# Mutating a minibinder against acylphosphatase

The target was acylphosphatase: MSALAKASGALKSVDYEVFGRVQGVCFRMYTEEEARKLGVVGWVKNPSQGTVTGQVQGPEDKVNAMKSWLSKVGSPSSRIDRTNFSNEKEISKLDFSGFSTRY

The starting minibinder was: MLAELRRRIREIERAMFRLHREGYSREERARTLDRESIEIDDIAAASGDEEIIVEVDKLFDEMIADPEFRRLFFDQ

Co-folded model of the target and the binder:
């Protein structure tokens, strides 16, 4: 029953931007690890200007878990002030094969 | 300057393995990693040399992309 329920679930895509003290090696590393654990794909970019951006795709429940992590948890050293989500939509196929850091 | 920053990044990597072996928690090790890496980023930024800044970013990305480093770092 679990596999059938997963097969019937929607794939979602969402873009994100995380504001706060989110610089540092650990935020990128923890973001990739959390994405791997949840089984979501996408990317994270930490530009020199103080926000972290990216895109997350996967089953709806896993994307929702990742959104919660990006809003409320982050890496141990981080302070998340707020997180914006945009372009949230259902998709028919994943656009990425894994989760990676962009520069 | 770049050779010095490379050495310090390798020292950070070795320190992360040592702190894990000595039983420091993942949270404690993460705080140390961020503190040390931010210091090096600050030194690179203060140089005003874009090639040094880019290379330091690359070296940190290579360090954290290493599967053994990630396995050990997240082991606790």
């Amino acid at each position: 029953m679990s596999a059938l329920a997963k097969a019937s679930g929607a794939l979602k895509s969402v873009d994100y931007e995380v504001f706060g003290r989110v610089q540092g090696v650990c935020f990128r590393m923890y973001t990739e690890e959390e994405a791997r654990k949840l089984g979501v794909v996408g990317w994270v970019k930490n530009p020199s200007q103080g926000t972290v951006t990216g895109q997350v795709q996967g089953p709806e429940d896993k994307v929702n878990a990742m959104k919660s992590w990006l809003s409320k948890v982050g890496s141990p050293s981080s302070r998340i002030d707020r997180t914006n989500f945009s372009n949230e939509k259902e998709i028919s196929k994943l656009d990425f094969s894994g989760f990676s850091t962009r520069y | 300057m770049l050779a010095e920053l490379r050495r310090r990044i390798r020292e950070i990597e070795r320190a992360m393995f040592r702190l894990h072996r000595e039983g420091y928690s993942r949270e404690e090790r993460a705080r140390t990693l961020d503190r040390e890496s931010i210091e090096i980023d600050d030194i690179a930024a203060a140089s005003g040399d874009e090639e040094i800044i880019v290379e330091v970013d690359k070296l940190f990305d290579e360090m954290i992309a290493d599967p053994e480093f990630r396995r050990l770092f997240f082991d606790q």

Every structure and effect on binding described here was predicted by computer, not measured.

## 1. E27D, F73Y, F74K

The binder's Glu27 grazed target Pro76. Its Phe73 and Phe74 lay against target Met29 and Tyr30, with Phe74 also reaching Glu33.

The variant ranked worse than the starting design, which remained the incumbent. No reliable pose emerged. Making a hydrophobic patch more polar may have hurt, but no single mutation could be blamed.

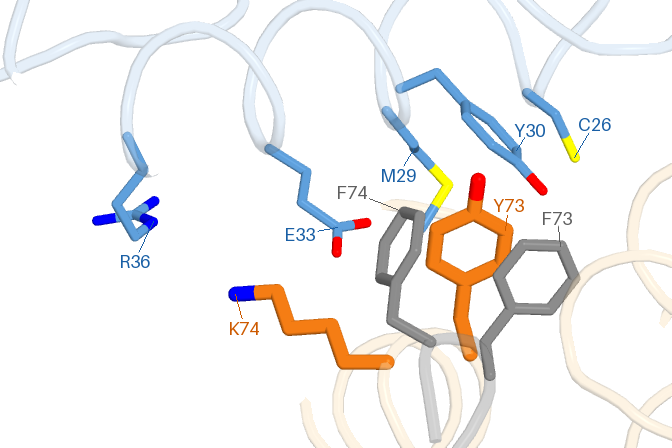
F73Y and F74K near target Met29, Tyr30 and Glu33, with old side chains gray, new ones orange and target residues blue. Here and below, any dashes link polar atoms that lie close in one sampled model; the text counts only contacts that most of the models share.

## 2. D34G, R70H

In binder helix 2, Asp34 hydrogen-bonded to target Ser77 and the backbone of Val25 and Cys26. In helix 4, Arg70 formed salt bridges with target Glu32 and Glu33.

This pair ranked far worse and could not be placed with confidence. Glycine has no side chain and histidine is mostly neutral, so both polar anchors were probably compromised.

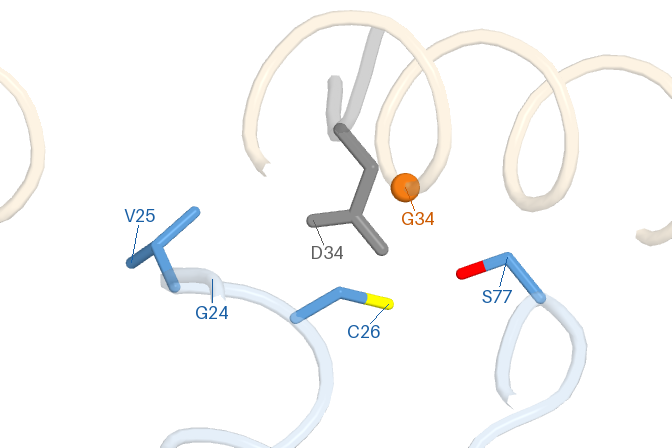
D34G beside target Val25, Cys26 and Ser77.

## 3. R31M, L33Y, F69D

The binder's Arg31 skimmed target Ser77, its Leu33 rested on Val25 and Cys26, and its Phe69 touched Met29.

The result ranked far worse, with no dependable pose. A bulky tyrosine and a charged aspartate may have fitted poorly against this nonpolar surface.

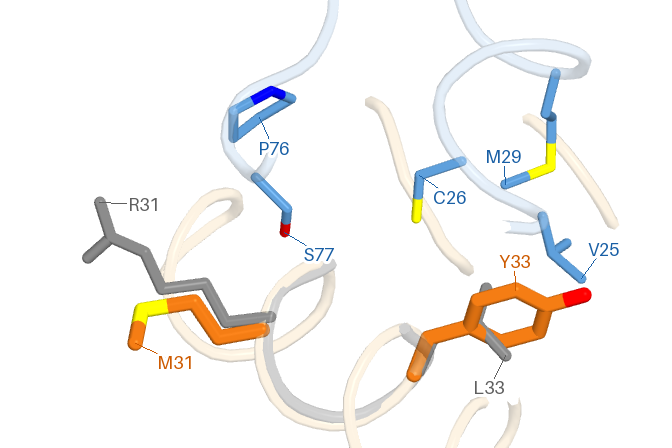
L33Y and R31M, overlaid on the earlier pose, near target Val25, Cys26 and Ser77.

## 4. D34E, I64V, D75P

Binder Asp34 held target Val25, Cys26 and Ser77, while Ile64 in helix 3 leaned on target Val25 and Met29. Asp75, in the binder's tail, had no steady partner.

The variant ranked better and became the incumbent, carrying all three mutations forward. Glu34 kept the Ser77 hydrogen bond but gave up those to the backbone, Val64 retained both partners, and Pro75 stayed off the interface. Binder Asp57 gained a salt bridge to target Arg28, although some contacts lapsed, including Arg70's bridge to target Glu32. The new charge pair may have helped, but the mutations' separate contributions were unclear.

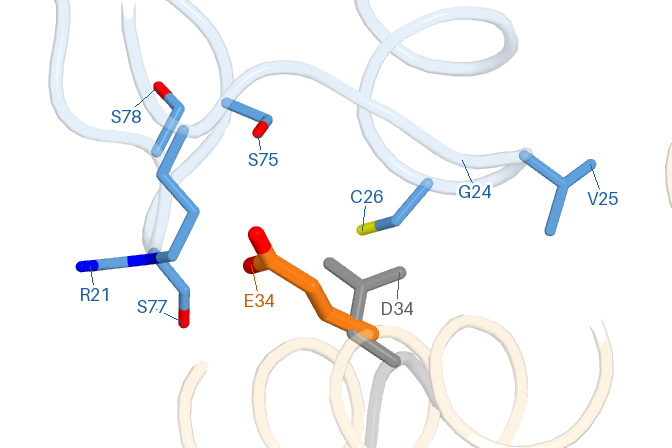
D34E among target Val25, Cys26 and Ser77.

## 5. R70Y, F73I, Q76E

In the incumbent, Arg70 paired with target Glu33, Phe73 touched target Met29, and Gln76 made no lasting contact.

Together these ranked far worse. Tyr70 hydrogen-bonded to Glu33, Ile73 reached target Met29 and Tyr30, and Glu76 remained free. Losing a positive charge and adding a negative one may have been costly opposite an acidic helix, as may losing the ring at 73.

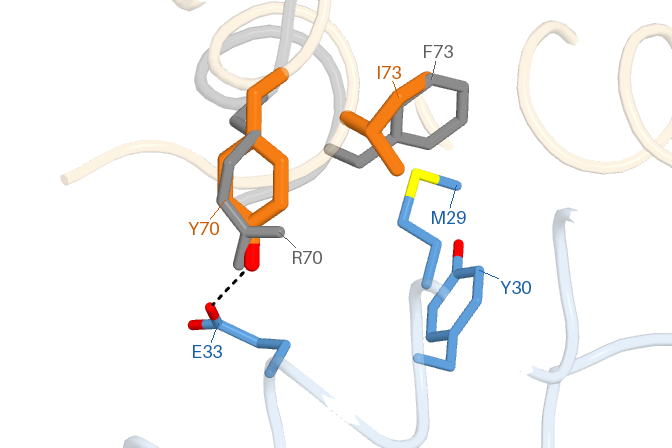
R70Y and F73I facing target Met29, Tyr30 and Glu33.

## 6. E34Q, F60Q, F74N

Binder Glu34 hydrogen-bonded to target Ser77, Phe60 covered target Val25, and Phe74 spanned target Met29, Tyr30 and Glu33.

The trio of amides ranked far worse. Gln34 lost the hydrogen bond, Gln60 still met Val25, and Asn74 only brushed Glu33. Poorer hydrophobic burial and the missing bond were both plausible causes.

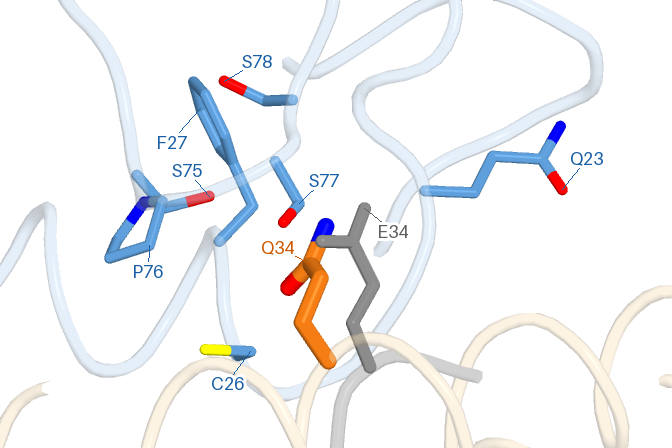
E34Q next to target Cys26 and Ser77.

## 7. D61F

Asp61, in binder helix 3, formed a salt bridge with target Arg28, hydrogen-bonded to Tyr103 and touched Thr101.

Phenylalanine here ranked worse. Its ring only grazed target Arg28 and Glu32, and binder Lys58 lost contact with Tyr103. The site appeared to need a carboxylate, which can both pair with a charge and accept a hydrogen bond.

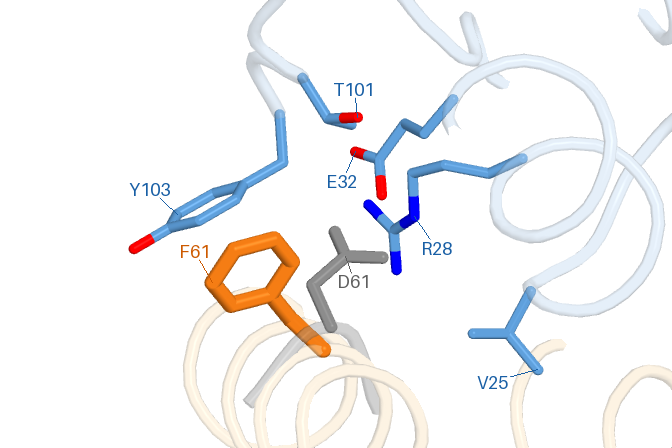
D61F near target Arg28, Thr101 and Tyr103.

## 8. L33Q, K58F

The binder's Leu33 sat against target Cys26, and its Lys58 lay along target Tyr103.

This variant ranked far worse and yielded no trustworthy pose. Glutamine may have been too polar for its spot, or phenylalanine too bulky, but there were no contacts to settle the question.

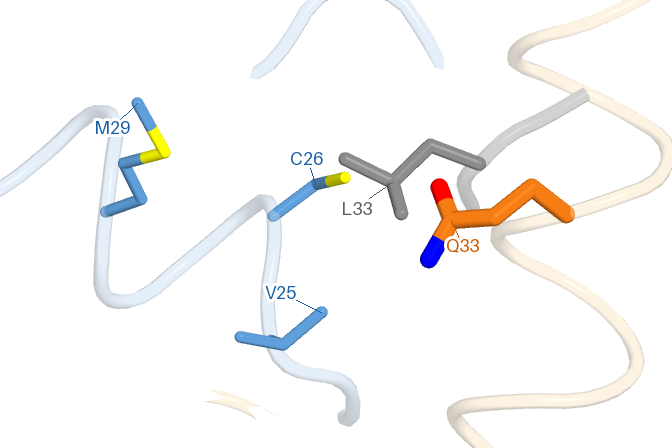
L33Q beside target Val25, Cys26 and Met29.

## 9. M16V

Met16, in binder helix 1, had no stable contact with the target.

The mutation ranked about the same and was not kept. Val16 also stayed clear of the interface, which probably explained the indifference, although binder Leu33 regained contact with target Val25.

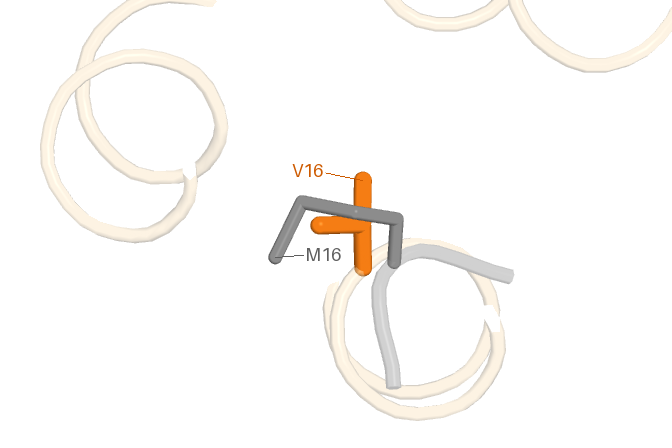
M16V, with no target residue close enough to draw.

## 10. F73L

Binder Phe73 rested its ring on target Met29.

Leucine ranked worse, despite touching the same residue. The contacts alone did not explain this, though methionine often packs favorably against aromatic rings, an interaction leucine cannot reproduce.

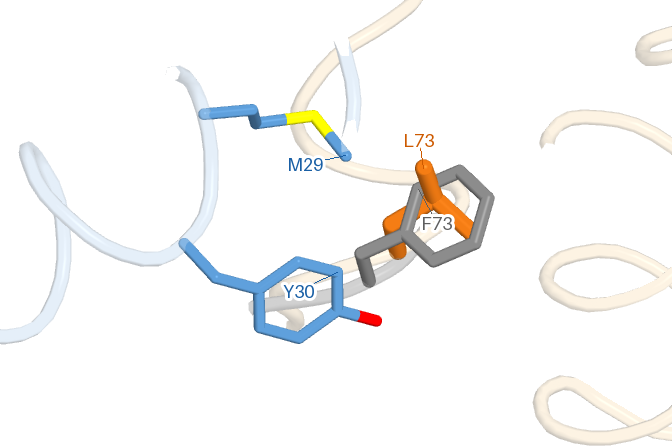
F73L alongside target Met29 and Tyr30.

## 11. K58E, F74N

Binder Lys58 contacted target Tyr103, while Phe74 covered target Met29, Tyr30 and Glu33.

The combination ranked far worse. The pose shifted, Glu58 lost steady contact, Asn74 scarcely reached the target, and binder Arg70 lost its bridge to Glu33. Every variant replacing Phe74 had fared poorly, suggesting that its ring mattered, though it was never mutated alone.

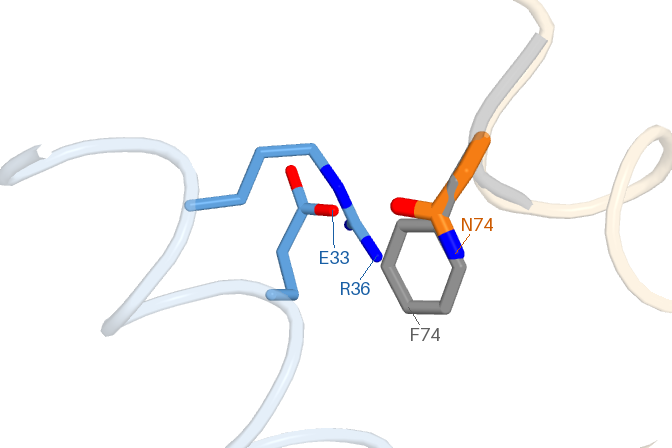
F74N near target Glu33 and Arg36, with the old binder overlaid on the new pose.

## 12. A30G

Ala30, in binder helix 2, nestled against target Tyr30 and Pro76.

Glycine ranked roughly level with the incumbent, so alanine stayed. Gly30 made only a glancing contact with target Cys26, implying that the methyl group had contributed little.

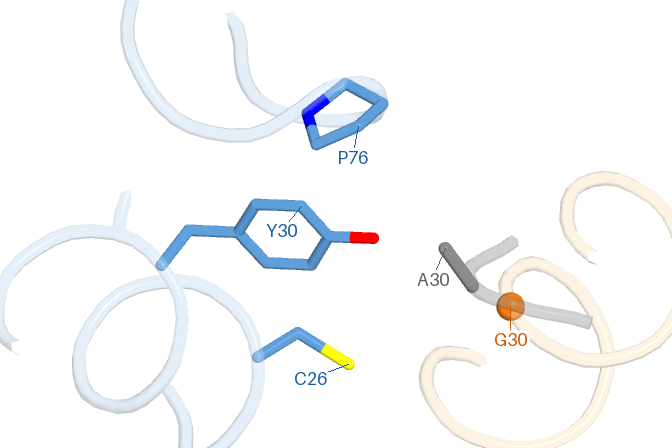
A30G near target Cys26, Tyr30 and Pro76.

## 13. I53R

Ile53, in binder helix 3, had no consistent target partner.

With arginine, the design ranked better and became the incumbent. Arg53 hydrogen-bonded to the backbone of target Asn46 and lay against Ser48. Its length and hydrogen-donating tip apparently extended the interface to a loop that isoleucine could not engage.

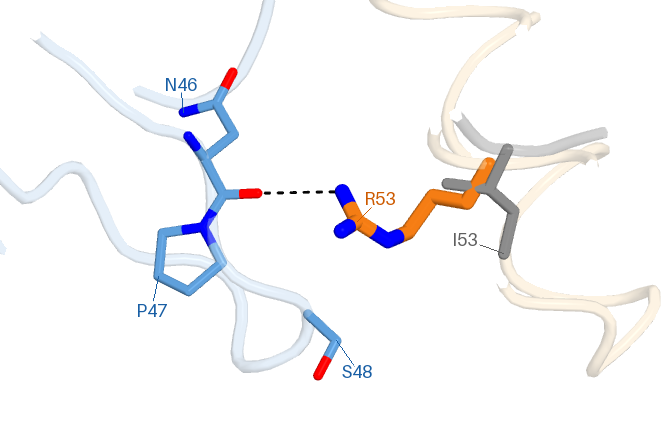
I53R beside target Asn46, Pro47 and Ser48.

## 14. E27D, D57M

Binder Glu27 lightly touched target Pro76. Binder Asp57 contacted target Tyr103 and formed a salt bridge with Arg28.

The pair ranked better, and both mutations joined the incumbent. Asp27 settled against Pro76, Met57 lay across Arg28 and Tyr103, and binder Ile38 picked up target Gln23. With binder Asp61 still pairing with Arg28, flexible nonpolar packing at 57 may have been worth more than another charge, although neither mutation was tested alone.

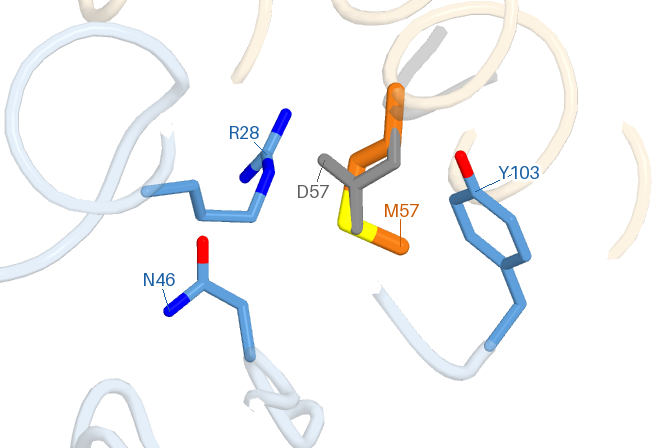
D57M among target Arg28, Asn46 and Tyr103.

## 15. D41E, K58R

The binder's Asp41 hardly touched target Gly24 and Val25, and its Lys58 rested on target Tyr103.

These conservative mutations ranked worse. Glu41 gained a salt bridge to target Arg28 and Arg58 kept Tyr103, but binder Arg53 lost its packing against target Ser48, as did Asp61 against target Thr101 and Tyr103. The new bridge may have disturbed more useful neighboring contacts.

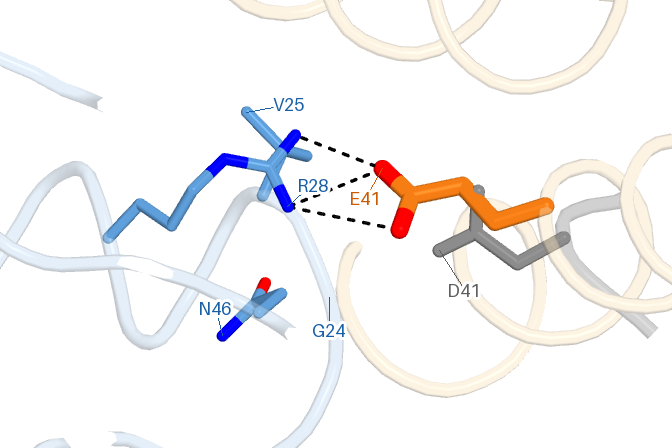
D41E near target Gly24, Val25 and Arg28.

## 16. E34D, I38V, D41E

Along binder helix 2, Glu34 hydrogen-bonded to target Ser77, Ile38 touched target Gln23, and Asp41 skimmed target Gly24 and Val25.

The variant ranked far worse. In a shifted pose, Asp34 still bonded to Ser77, Val38 touched that same serine, and Glu41 bonded to the Val25 backbone. Binder Asp27 and Ala30 lost target Pro76, and Arg31 lost Ser77. New salt bridges elsewhere apparently could not compensate for unseating this helix.

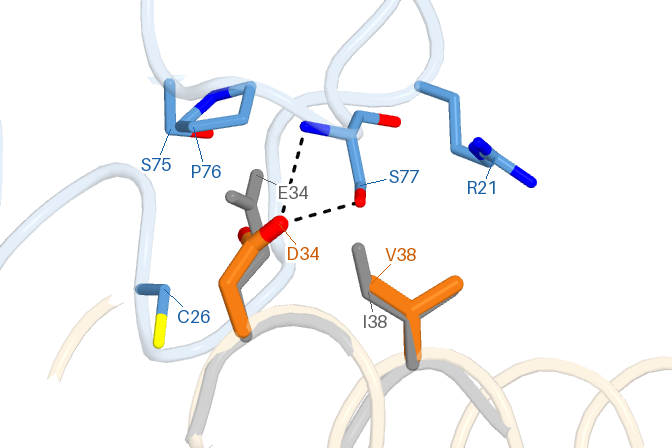
E34D and I38V near target Cys26, Pro76 and Ser77, with the old binder overlaid on the new pose.

## 17. R31V, D41E

Binder Arg31 lay against target Ser77, while Asp41 sat at the fringe of target Gly24 and Val25.

This pairing ranked worse. Val31 kept the serine contact and Glu41 bridged to target Arg28, but binder Asp61 again lost target Thr101. Glu41 was a common suspect across the variants containing it, though it always came with other mutations.

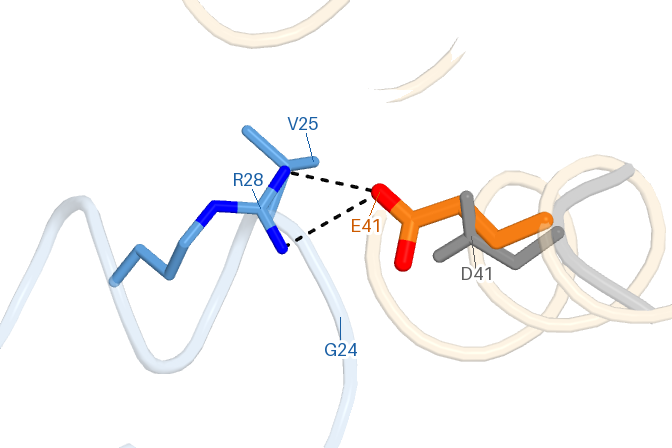
D41E beside target Gly24, Val25 and Arg28.

## The final design

Variant 14 was the overall best, carrying E27D, D34E, I53R, D57M, I64V and D75P. It ranked far better than the start and had a confidently predicted interface.

Its sequence was: MLAELRRRIREIERAMFRLHREGYSRDERARTLERESIEIDDIAAASGDEEIRVEVMKLFDEMVADPEFRRLFFPQ

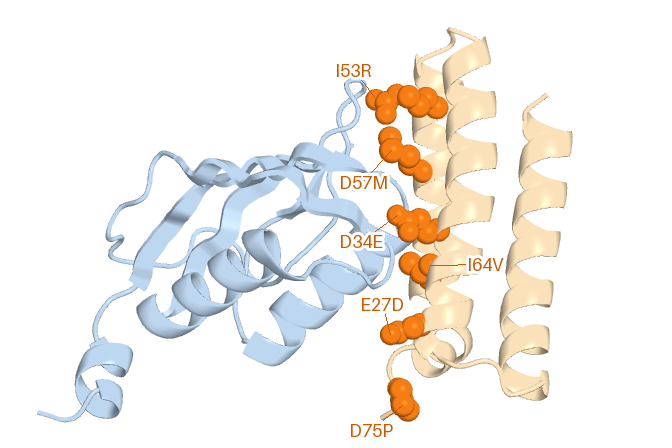
The final complex, with the target pale blue, the binder pale orange and mutated side chains as orange spheres.

## What this target wants from a binder

The predictions favored hydrophobic cover over the target's Val25, Cys26, Met29 and Tyr30, supplied by binder Leu33, Phe60, Val64, Phe73 and Phe74. At 73, an aromatic ring outranked leucine.

Around that patch, they favored matched polar partners: binder Glu34 for target Ser77, Asp61 for target Arg28 and Tyr103, Arg70 for target Glu33, and a long hydrogen-bond donor, Arg53, for the target's Asn46 backbone. The best design also placed flexible Met57 against target Arg28 and Tyr103, and short Asp27 against target Pro76.

The predictions disfavored variants that made the hydrophobic patch polar, removed the acid at binder position 34 or 61, or lengthened Asp41. An extra salt bridge brought no predicted benefit in the variants where Glu41 accompanied a loss of neighboring packing.